Designing a nanobody against a bacterial HMA domain

The target is a bacterial protein containing an HMA (heavy-metal-associated) domain, and the binder is a nanobody of 126 residues.

Target sequence: MIHQNTIYTAGIETEEQVSQLTERISNMIGVHQVNINIIDGQVTVSYETPANLNSIEKEIYDEGYKIVF

Starting nanobody: QVQLQESGGGLVAAGGSLRLSCAASGNISSILVTGWYRQAPGKERELVASILNKGLTLYADSVKGRFTISRDNAKNTVYLAMASLKPEDTAVYYCAALTKDSEYFYSTSEEAYDYWGQGTQVTVSS

Here is the predicted structure of the unmutated complex.
């Protein structure tokens, strides 16, 4: 079963940060698509097991960004 | 290194309106989320509304459609416009800031807000 979520974040400021975070999430086993909108901090992901929302959120905050909402 | 000062509280009749202000000073560029919390007597503090530095907003279900959070960047001030006030909105309202330096990762966690104002009383009479 493929899931899709939008994760609201704060702290992503540069295109380099977007590129680096996109690469890290895309390399997770089970993640299919990642889109990061730098304008509003929305991270849209599609994924299936073994990936899950908690593990994707962990990649985000391990890079120093906050999960909001 | 962030200071927050609330103003605008007071006594208002049910159905009335009030606008709270939260003026921020100090290291304001570090602020990622500004939130309004409230605490009624004998109850836990609860999130009412929040606004991200990029403009996204969140509201508690109990205030949706009645309260509006907004920000004036020129004045470094966040507002909470409260309309259609009810006696159950009676509480001390606190402004709080989540900054880049917070040890917590989620803006829905009260502990993530490192800086708090002193609070302003809102009393809604029947």
């Amino acid at each position: 079963m493929i899931h899709q979520n939008t994760i609201y974040t704060a702290g992503i400021e540069t295109e380099e940060q977007v590129s680096q975070l996109t690469e890290r999430i895309s390399n997770m086993i089970g993640v299919h698509q990642v889109n990061i909108n730098i304008i509003d901090g929305q991270v849209t992901v599609s994924y299936e097991t073994p990936a899950n929302l908690n593990s994707i959120e962990k990649e985000i905050y391990d890079e120093g960004y906050k999960i909001v909402f | 290194q962030v200071q927050l000062q609330e103003s605008g509280g007071g006594l208002v009749a049910a159905g009335g309106s009030l606008r709270l202000s939260c003026a921020a000073s100090g290291n304001i560029s570090s602020i990622l989320v500004t939130g309004w919390y409230r605490q009624a007597p004998g109850k836990e503090r609860e999130l009412v509304a929040s606004i991200l530095n990029k403009g996204l907003t969140l509201y508690a279900d109990s205030v949706k459609g009645r309260f509006t959070i907004s920000r004036d960047n020129a004045k470094n001030t966040v507002y909470l416009a409260m309309a259609s006030l009810k006696p159950e909105d009676t509480a001390v309202y606190y402004c709080a800031a989540l900054t880049k330096d917070s040890e917590y990762f989620y803006s829905t966690s009260e502990e993530a807000y490192d800086y708090w104002g002193q609070g302003t009383q809102v009393t809604v009479s029947s």

Residues are numbered sequentially along each chain, without an antibody numbering scheme. The site includes the target's strand residues K66, I67 and V68, the terminal F69, and E57 and Y61 on a helix. The nanobody's CDR3 loop runs alongside that strand, while CDR1 and CDR2 reach toward target Y8, A10 and the loop around D40.

All structures here, and all verdicts on whether binding rises, falls or holds, come from computation rather than measurement. Each mutant is compared with the baseline, the best design so far, and every change is made in the nanobody.

1. Do L52Y in CDR2 and S107W in CDR3 together damage predicted binding? Result: They do; predicted binding suffers. In the baseline, binder L52 rests against target V68. Binder S107 also touches V68, pairs backbone to backbone with I67 and hydrogen-bonds to the backbone of F69. The mutant cannot be placed reliably on the target. Large aromatic rings may crowd this close approach, but neither change can be blamed alone. The starting design remains the baseline.

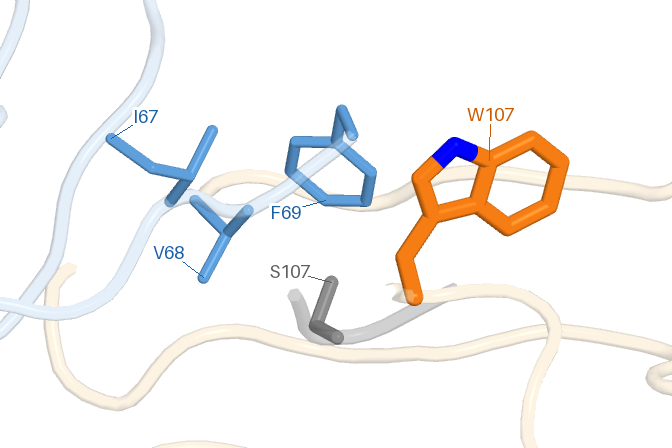
S107W, overlaid on the starting design's pose, is shown near target I67, V68 and F69, with the old side chain gray, the new one orange and target residues blue. The close-ups each come from a single predicted structure, whose polar contacts are dashed; the description keeps to bonds found in a majority of the models.

2. Does L56M in CDR2 raise, lower or preserve predicted binding? Result: It preserves it, with about the same modelled outcome. Methionine lies against target Y8 just as leucine does. Both are nonpolar and similar in size, so they probably serve equally well against an aromatic ring. The baseline keeps L56.

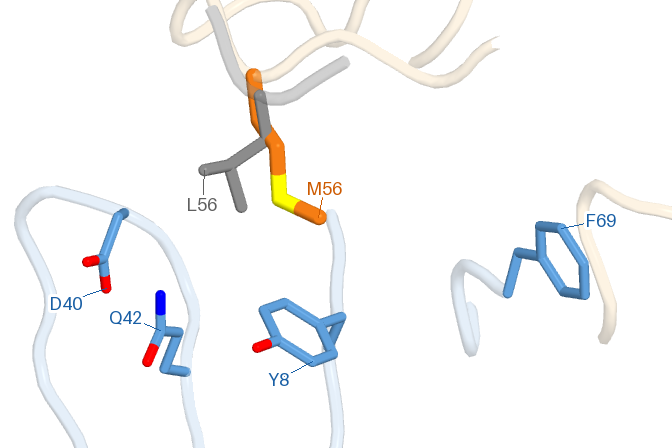
L56M is shown with target Y8, D40, Q42 and F69.

3. What happens to predicted affinity when F105H is introduced into CDR3? Result: Predicted affinity rises sharply. Like phenylalanine, histidine packs against target Y61 and forms a backbone hydrogen bond with I67, so the contacts do not explain the gain. One possibility is that a smaller, more polar ring better suits a spot between target Y61 and the charged K66. This mutant becomes the baseline.

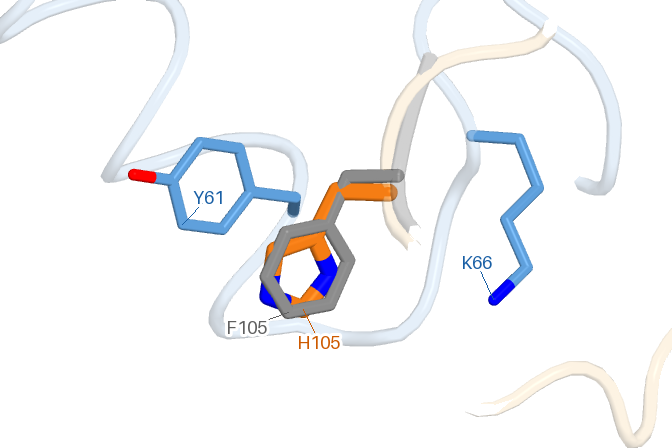
F105H is shown with target Y61 and K66.

4. Would you keep or drop the CDR3 change L98F? Result: Keep it; predicted binding improves. Either residue packs against target K66, while binder L32 in CDR1 trades its contact with target G11 for one with K66. Lysine has a long hydrocarbon stem and a positive tip, and an aromatic face can suit both, which may explain the advantage. F98 joins H105 in the baseline.

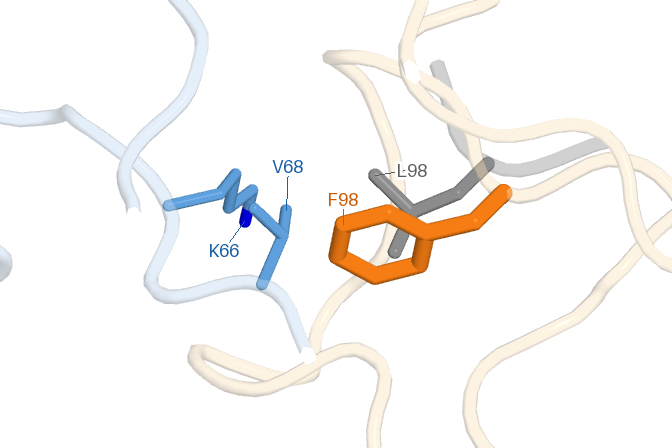
L98F is shown with target K66 and V68.

5. Do L52T in CDR2 and T108D in CDR3 together damage predicted binding? Result: They don't; predicted binding improves. Binder L52, which by now touches target V68 and F69, gives way to a threonine that touches only F69. D108 merely grazes F69, where T108 packs against it. Binder K54 also loses its hydrogen bonds to the backbone of target I12 and I38. These losses do not account for an improvement, and neither change can take the credit alone. Both are carried forward.

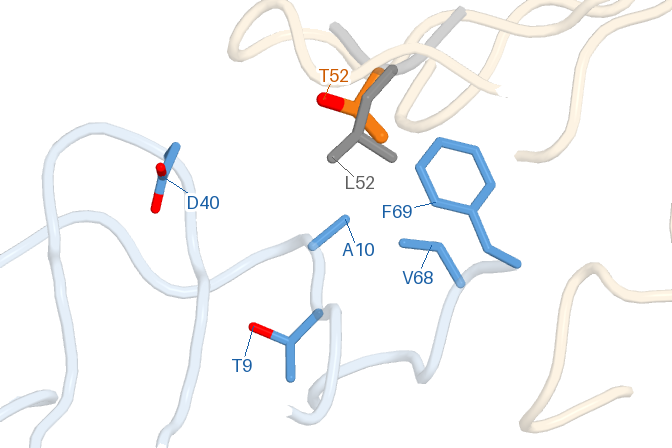
L52T is shown with target T9, A10, D40, V68 and F69.

6. Does K54S in CDR2 raise, lower or preserve predicted binding? Result: It lowers it, and the predicted drop is large. In the baseline, binder K54 lies against target D40; with serine, no dependable model of the complex emerges. A long, positive side chain is a natural neighbor for an acidic loop residue, and serine probably lacks both the reach and the charge. K54 stays.

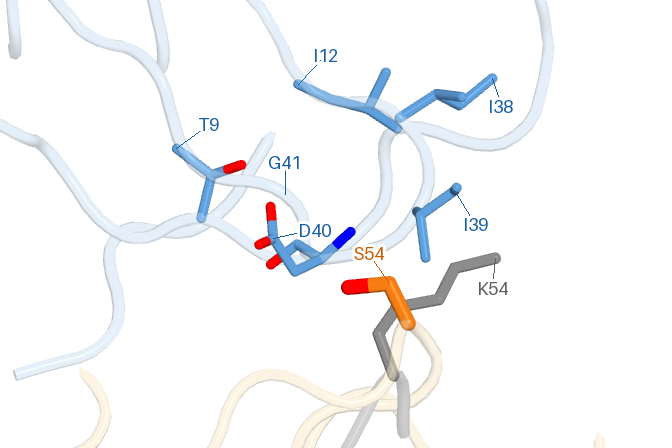
K54S is shown with target T9, I12, I38, I39, D40 and G41.

7. What happens to predicted affinity when L56Y is introduced into CDR2? Result: Predicted affinity falls steeply. In the current baseline, binder L56 nestles among target Y8, D40, Q42 and F69, whereas tyrosine keeps only Y8. Binder T52 also loses F69. New contacts from binder Y106 and D108 to F69, and a hydrogen bond from K54 to the target I38 backbone, do not compensate. The long, rigid ring seems to fit this niche poorly, and L56 is retained.

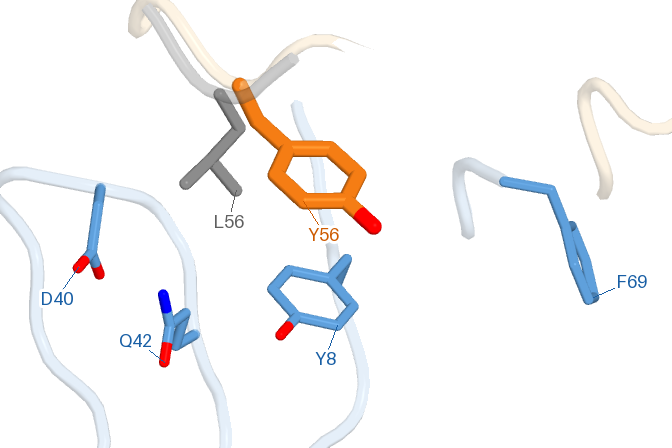
L56Y is shown with target Y8, D40, Q42 and F69.

8. Would you keep or drop the CDR3 change Y106W? Result: Drop it; predicted binding suffers badly. Binder Y106 hydrogen-bonds to target E57 and packs against E57, Y61 and I67. Tryptophan still touches E57 and I67 but loses the hydrogen bond and the Y61 contact. Tyrosine appears to supply a useful combination: a ring that fits between helix and strand, and a hydroxyl that reaches the glutamate.

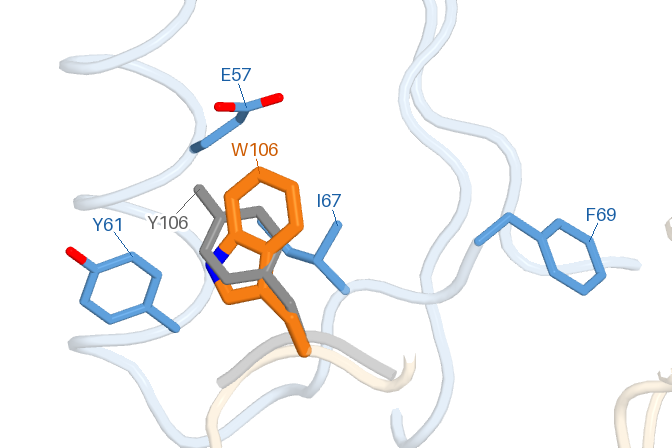
Y106W is shown with target E57, Y61, I67 and F69.

9. Does H105I in CDR3 damage predicted binding? Result: It does; predicted binding is far weaker. Isoleucine preserves the packing on target Y61 and the backbone bond to I67, but the neighboring binder Y106 loses touch with Y61. A branched side chain may disturb how this pair sits against the helix. Since phenylalanine also trails histidine here, a nonpolar side chain alone seems insufficient. H105 stays.

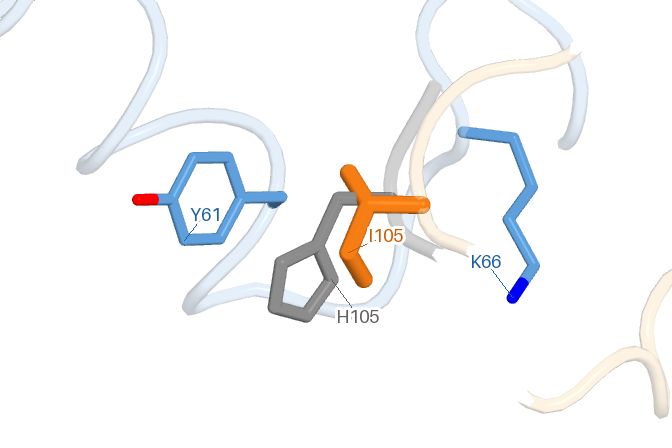
H105I is shown with target Y61 and K66.

10. Does N53L in CDR2 raise, lower or preserve predicted binding? Result: It lowers predicted binding. Binder N53 only brushes target A10, and leucine finds no lasting partner on the target. Binder K54 regains its hydrogen bonds to the backbone of target I12 and I38, to no net benefit. The contacts leave the loss unexplained, though asparagine may help shape the loop or suit an exposed position. The baseline keeps N53.

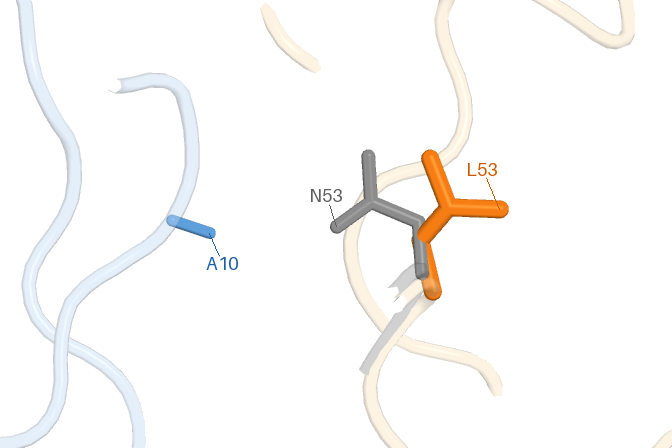
N53L is shown with target A10.

11. What happens to predicted affinity when S50Y is introduced into CDR2? Result: Predicted affinity falls a long way. Serine hardly reaches target F69, while tyrosine packs against V68 and F69 and hydrogen-bonds to the F69 backbone. Binder K54 gains target I39, and binder Y106 and D108 gain F69. However, binder T52 loses F69, and L56 loses D40 and F69. The added bulk probably displaces a better CDR2 arrangement, showing that new contacts can come at a cost. S50 stays.

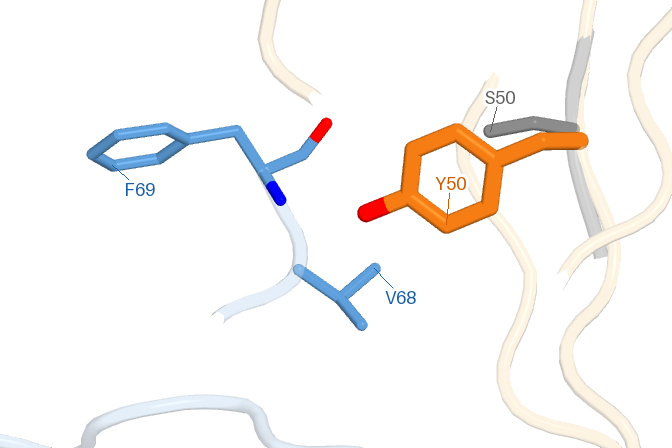
S50Y is shown with target V68 and F69.

12. Would you keep or drop the mutant combining L32E in CDR1 with Y106L in CDR3? Result: Drop it; predicted binding is much worse. E32 keeps target A10 but loses the contact L32 makes with K66, despite their opposite charges. L106 still packs on target Y61 and I67 but loses E57 altogether, and binder S107 slips off V68. The missing E57 hydrogen bond echoes Y106W, although this pair of changes cannot isolate its cost.

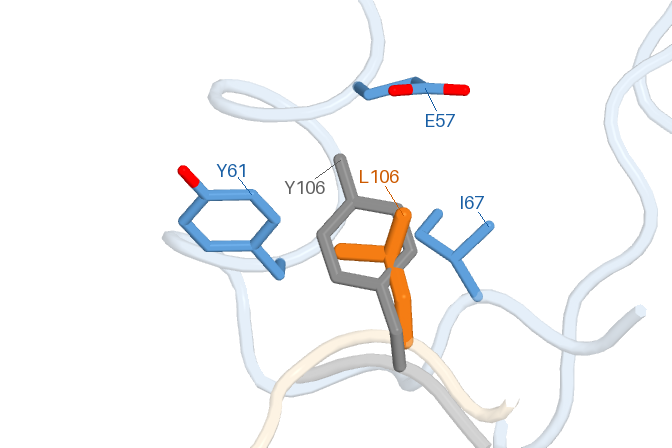
Y106L is shown with target E57, Y61 and I67.

13. Does K100Q in CDR3 damage predicted binding? Result: It doesn't; predicted binding is stable. Lysine and glutamine each make only glancing contact with target K66. Removing a positive charge near another lysine might seem helpful, but this position is probably too peripheral for it to matter. The baseline retains K100.

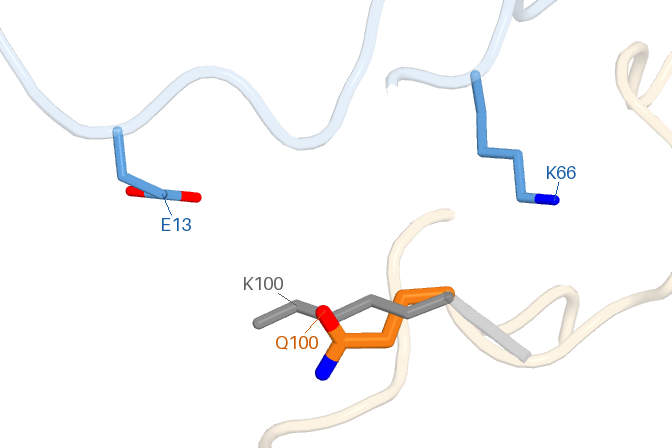
K100Q is shown with target E13 and K66.

14. Do the CDR2 changes L56G and L58N together raise, lower or preserve predicted binding? Result: They lower predicted binding. Glycine gives up the packing of L56 against target Y8, D40, Q42 and F69. N58 still touches F69, as L58 does, but binder T52 loses it. Hydrogen bonds appear from binder S50 to the F69 backbone and from K54 to the backbone of target I12 and I38. They apparently cannot replace the nonpolar packing, though the blame cannot be divided between the changes. Both leucines stay.

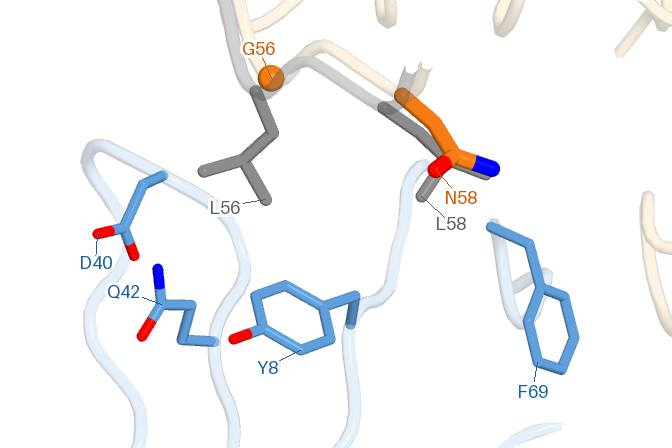
L56G and L58N are shown with target Y8, D40, Q42 and F69.

15. What happens to predicted affinity when S50E and L56R are introduced together into CDR2? Result: Predicted affinity falls sharply. In the baseline, binder S50 sits just at the edge of target F69, and L56 occupies the niche by Y8, D40, Q42 and F69. The mutant has no trustworthy bound arrangement, so its contacts cannot be read. Long, charged side chains may be hard to accommodate beside these aromatic rings, and either or both could be responsible. Neither is adopted.

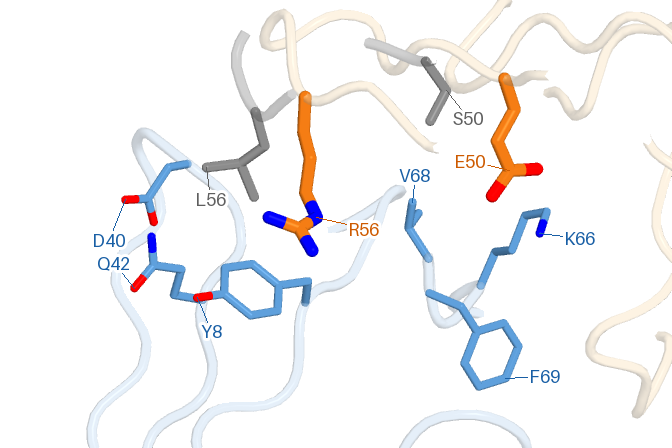
L56R and S50E are shown with target Y8, D40, Q42, K66, V68 and F69.

16. Would you keep or drop the CDR3 change S102Q? Result: Drop it; predicted binding suffers. With either residue, the binder's backbone hydrogen-bonds to target K66, so the contacts offer no explanation. The small serine may simply suit the local shape of the loop better than glutamine does.

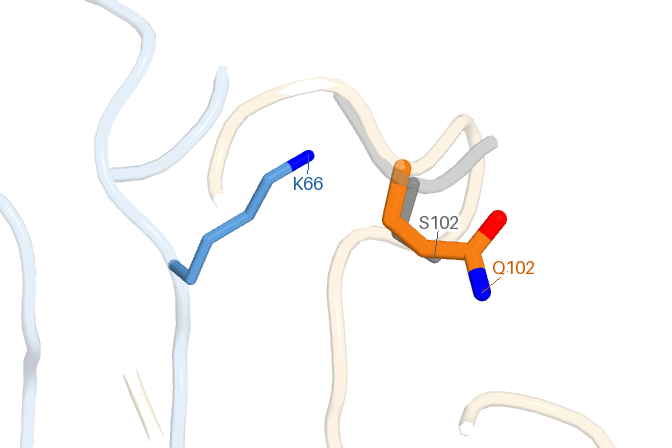
S102Q is shown with target K66.

17. Do L32I in CDR1 and S107N in CDR3 together damage predicted binding? Result: They do; predicted binding suffers heavily. I32 keeps the contacts of L32 with target A10 and K66. N107 still touches V68 and hydrogen-bonds to the F69 backbone, but the backbone pairing with target I67 is gone. Binder F98 gains V68, while L56 loses D40 and Q42. The broken pairing is a plausible cause, but L32I may also contribute. The baseline is unchanged.

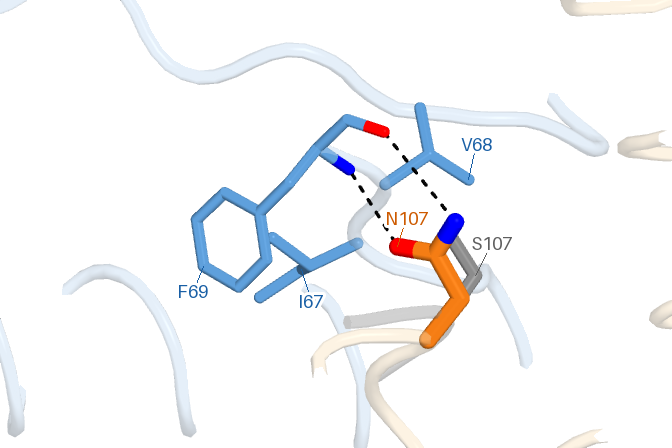
S107N is shown with target I67, V68 and F69.

18. Does L56P in CDR2 raise, lower or preserve predicted binding? Result: It preserves it, with little predicted difference. Proline holds on to target Y8, D40 and F69 but lets go of Q42, and binder K54 gains a hydrogen bond to the target I38 backbone. Its compact nonpolar ring seems to fill enough of the niche. With no clear gain, L56 remains.

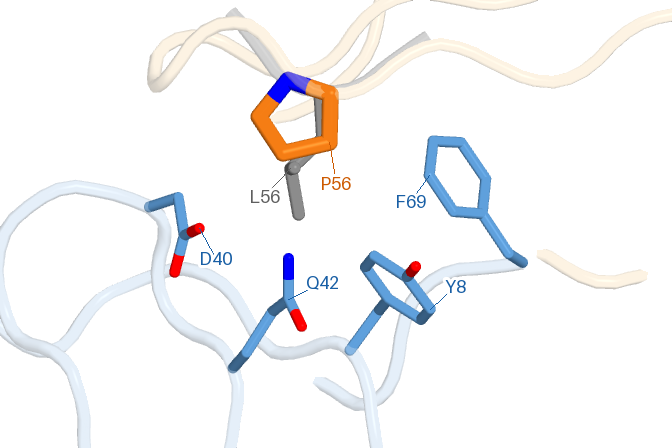
L56P is shown with target Y8, D40, Q42 and F69.

The best design overall is the mutant from step 5, carrying L52T, L98F, F105H and T108D. It is predicted to bind far better than the starting nanobody, and its interface is modelled with confidence.

Final nanobody: QVQLQESGGGLVAAGGSLRLSCAASGNISSILVTGWYRQAPGKERELVASITNKGLTLYADSVKGRFTISRDNAKNTVYLAMASLKPEDTAVYYCAAFTKDSEYHYSDSEEAYDYWGQGTQVTVSS

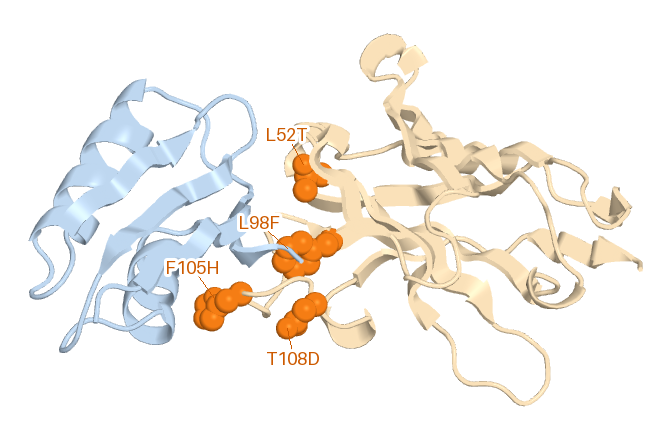
The whole final complex is shown with the target pale blue, the binder pale orange and the side chains that differ from the start as orange spheres.

What does this target want from a binder? The predictions favor a CDR3 that pairs its backbone with target I67 through positions 105 and 107, and with K66 hydrogen-bonded to the backbone at 102 and 104. They favor histidine at 105 against target Y61, tyrosine at 106 to reach E57, and phenylalanine at 98 against K66. Serine fares best at 102 and 107, although 107 is only tested alongside other changes. In CDR1, L32 and V33 add nonpolar packing on target A10, K66 and V68.

In CDR2, the predictions favor a small residue at 50, asparagine at 53, lysine at 54 beside target D40, and a moderately sized nonpolar side chain at 56 against Y8. Leucine serves there, with methionine and proline each matching it in the baseline tested. Binder T52 and L58 cover target F69, with T52 and D108 supported only as a pair. The predictions disfavor bulky rings at 50 and 56, shortening K54 to serine, and replacements for Y106 that lose the bond to target E57. Extra hydrogen bonds to the target backbone bring no predicted advantage in the mutants where they accompany a loss of this packing.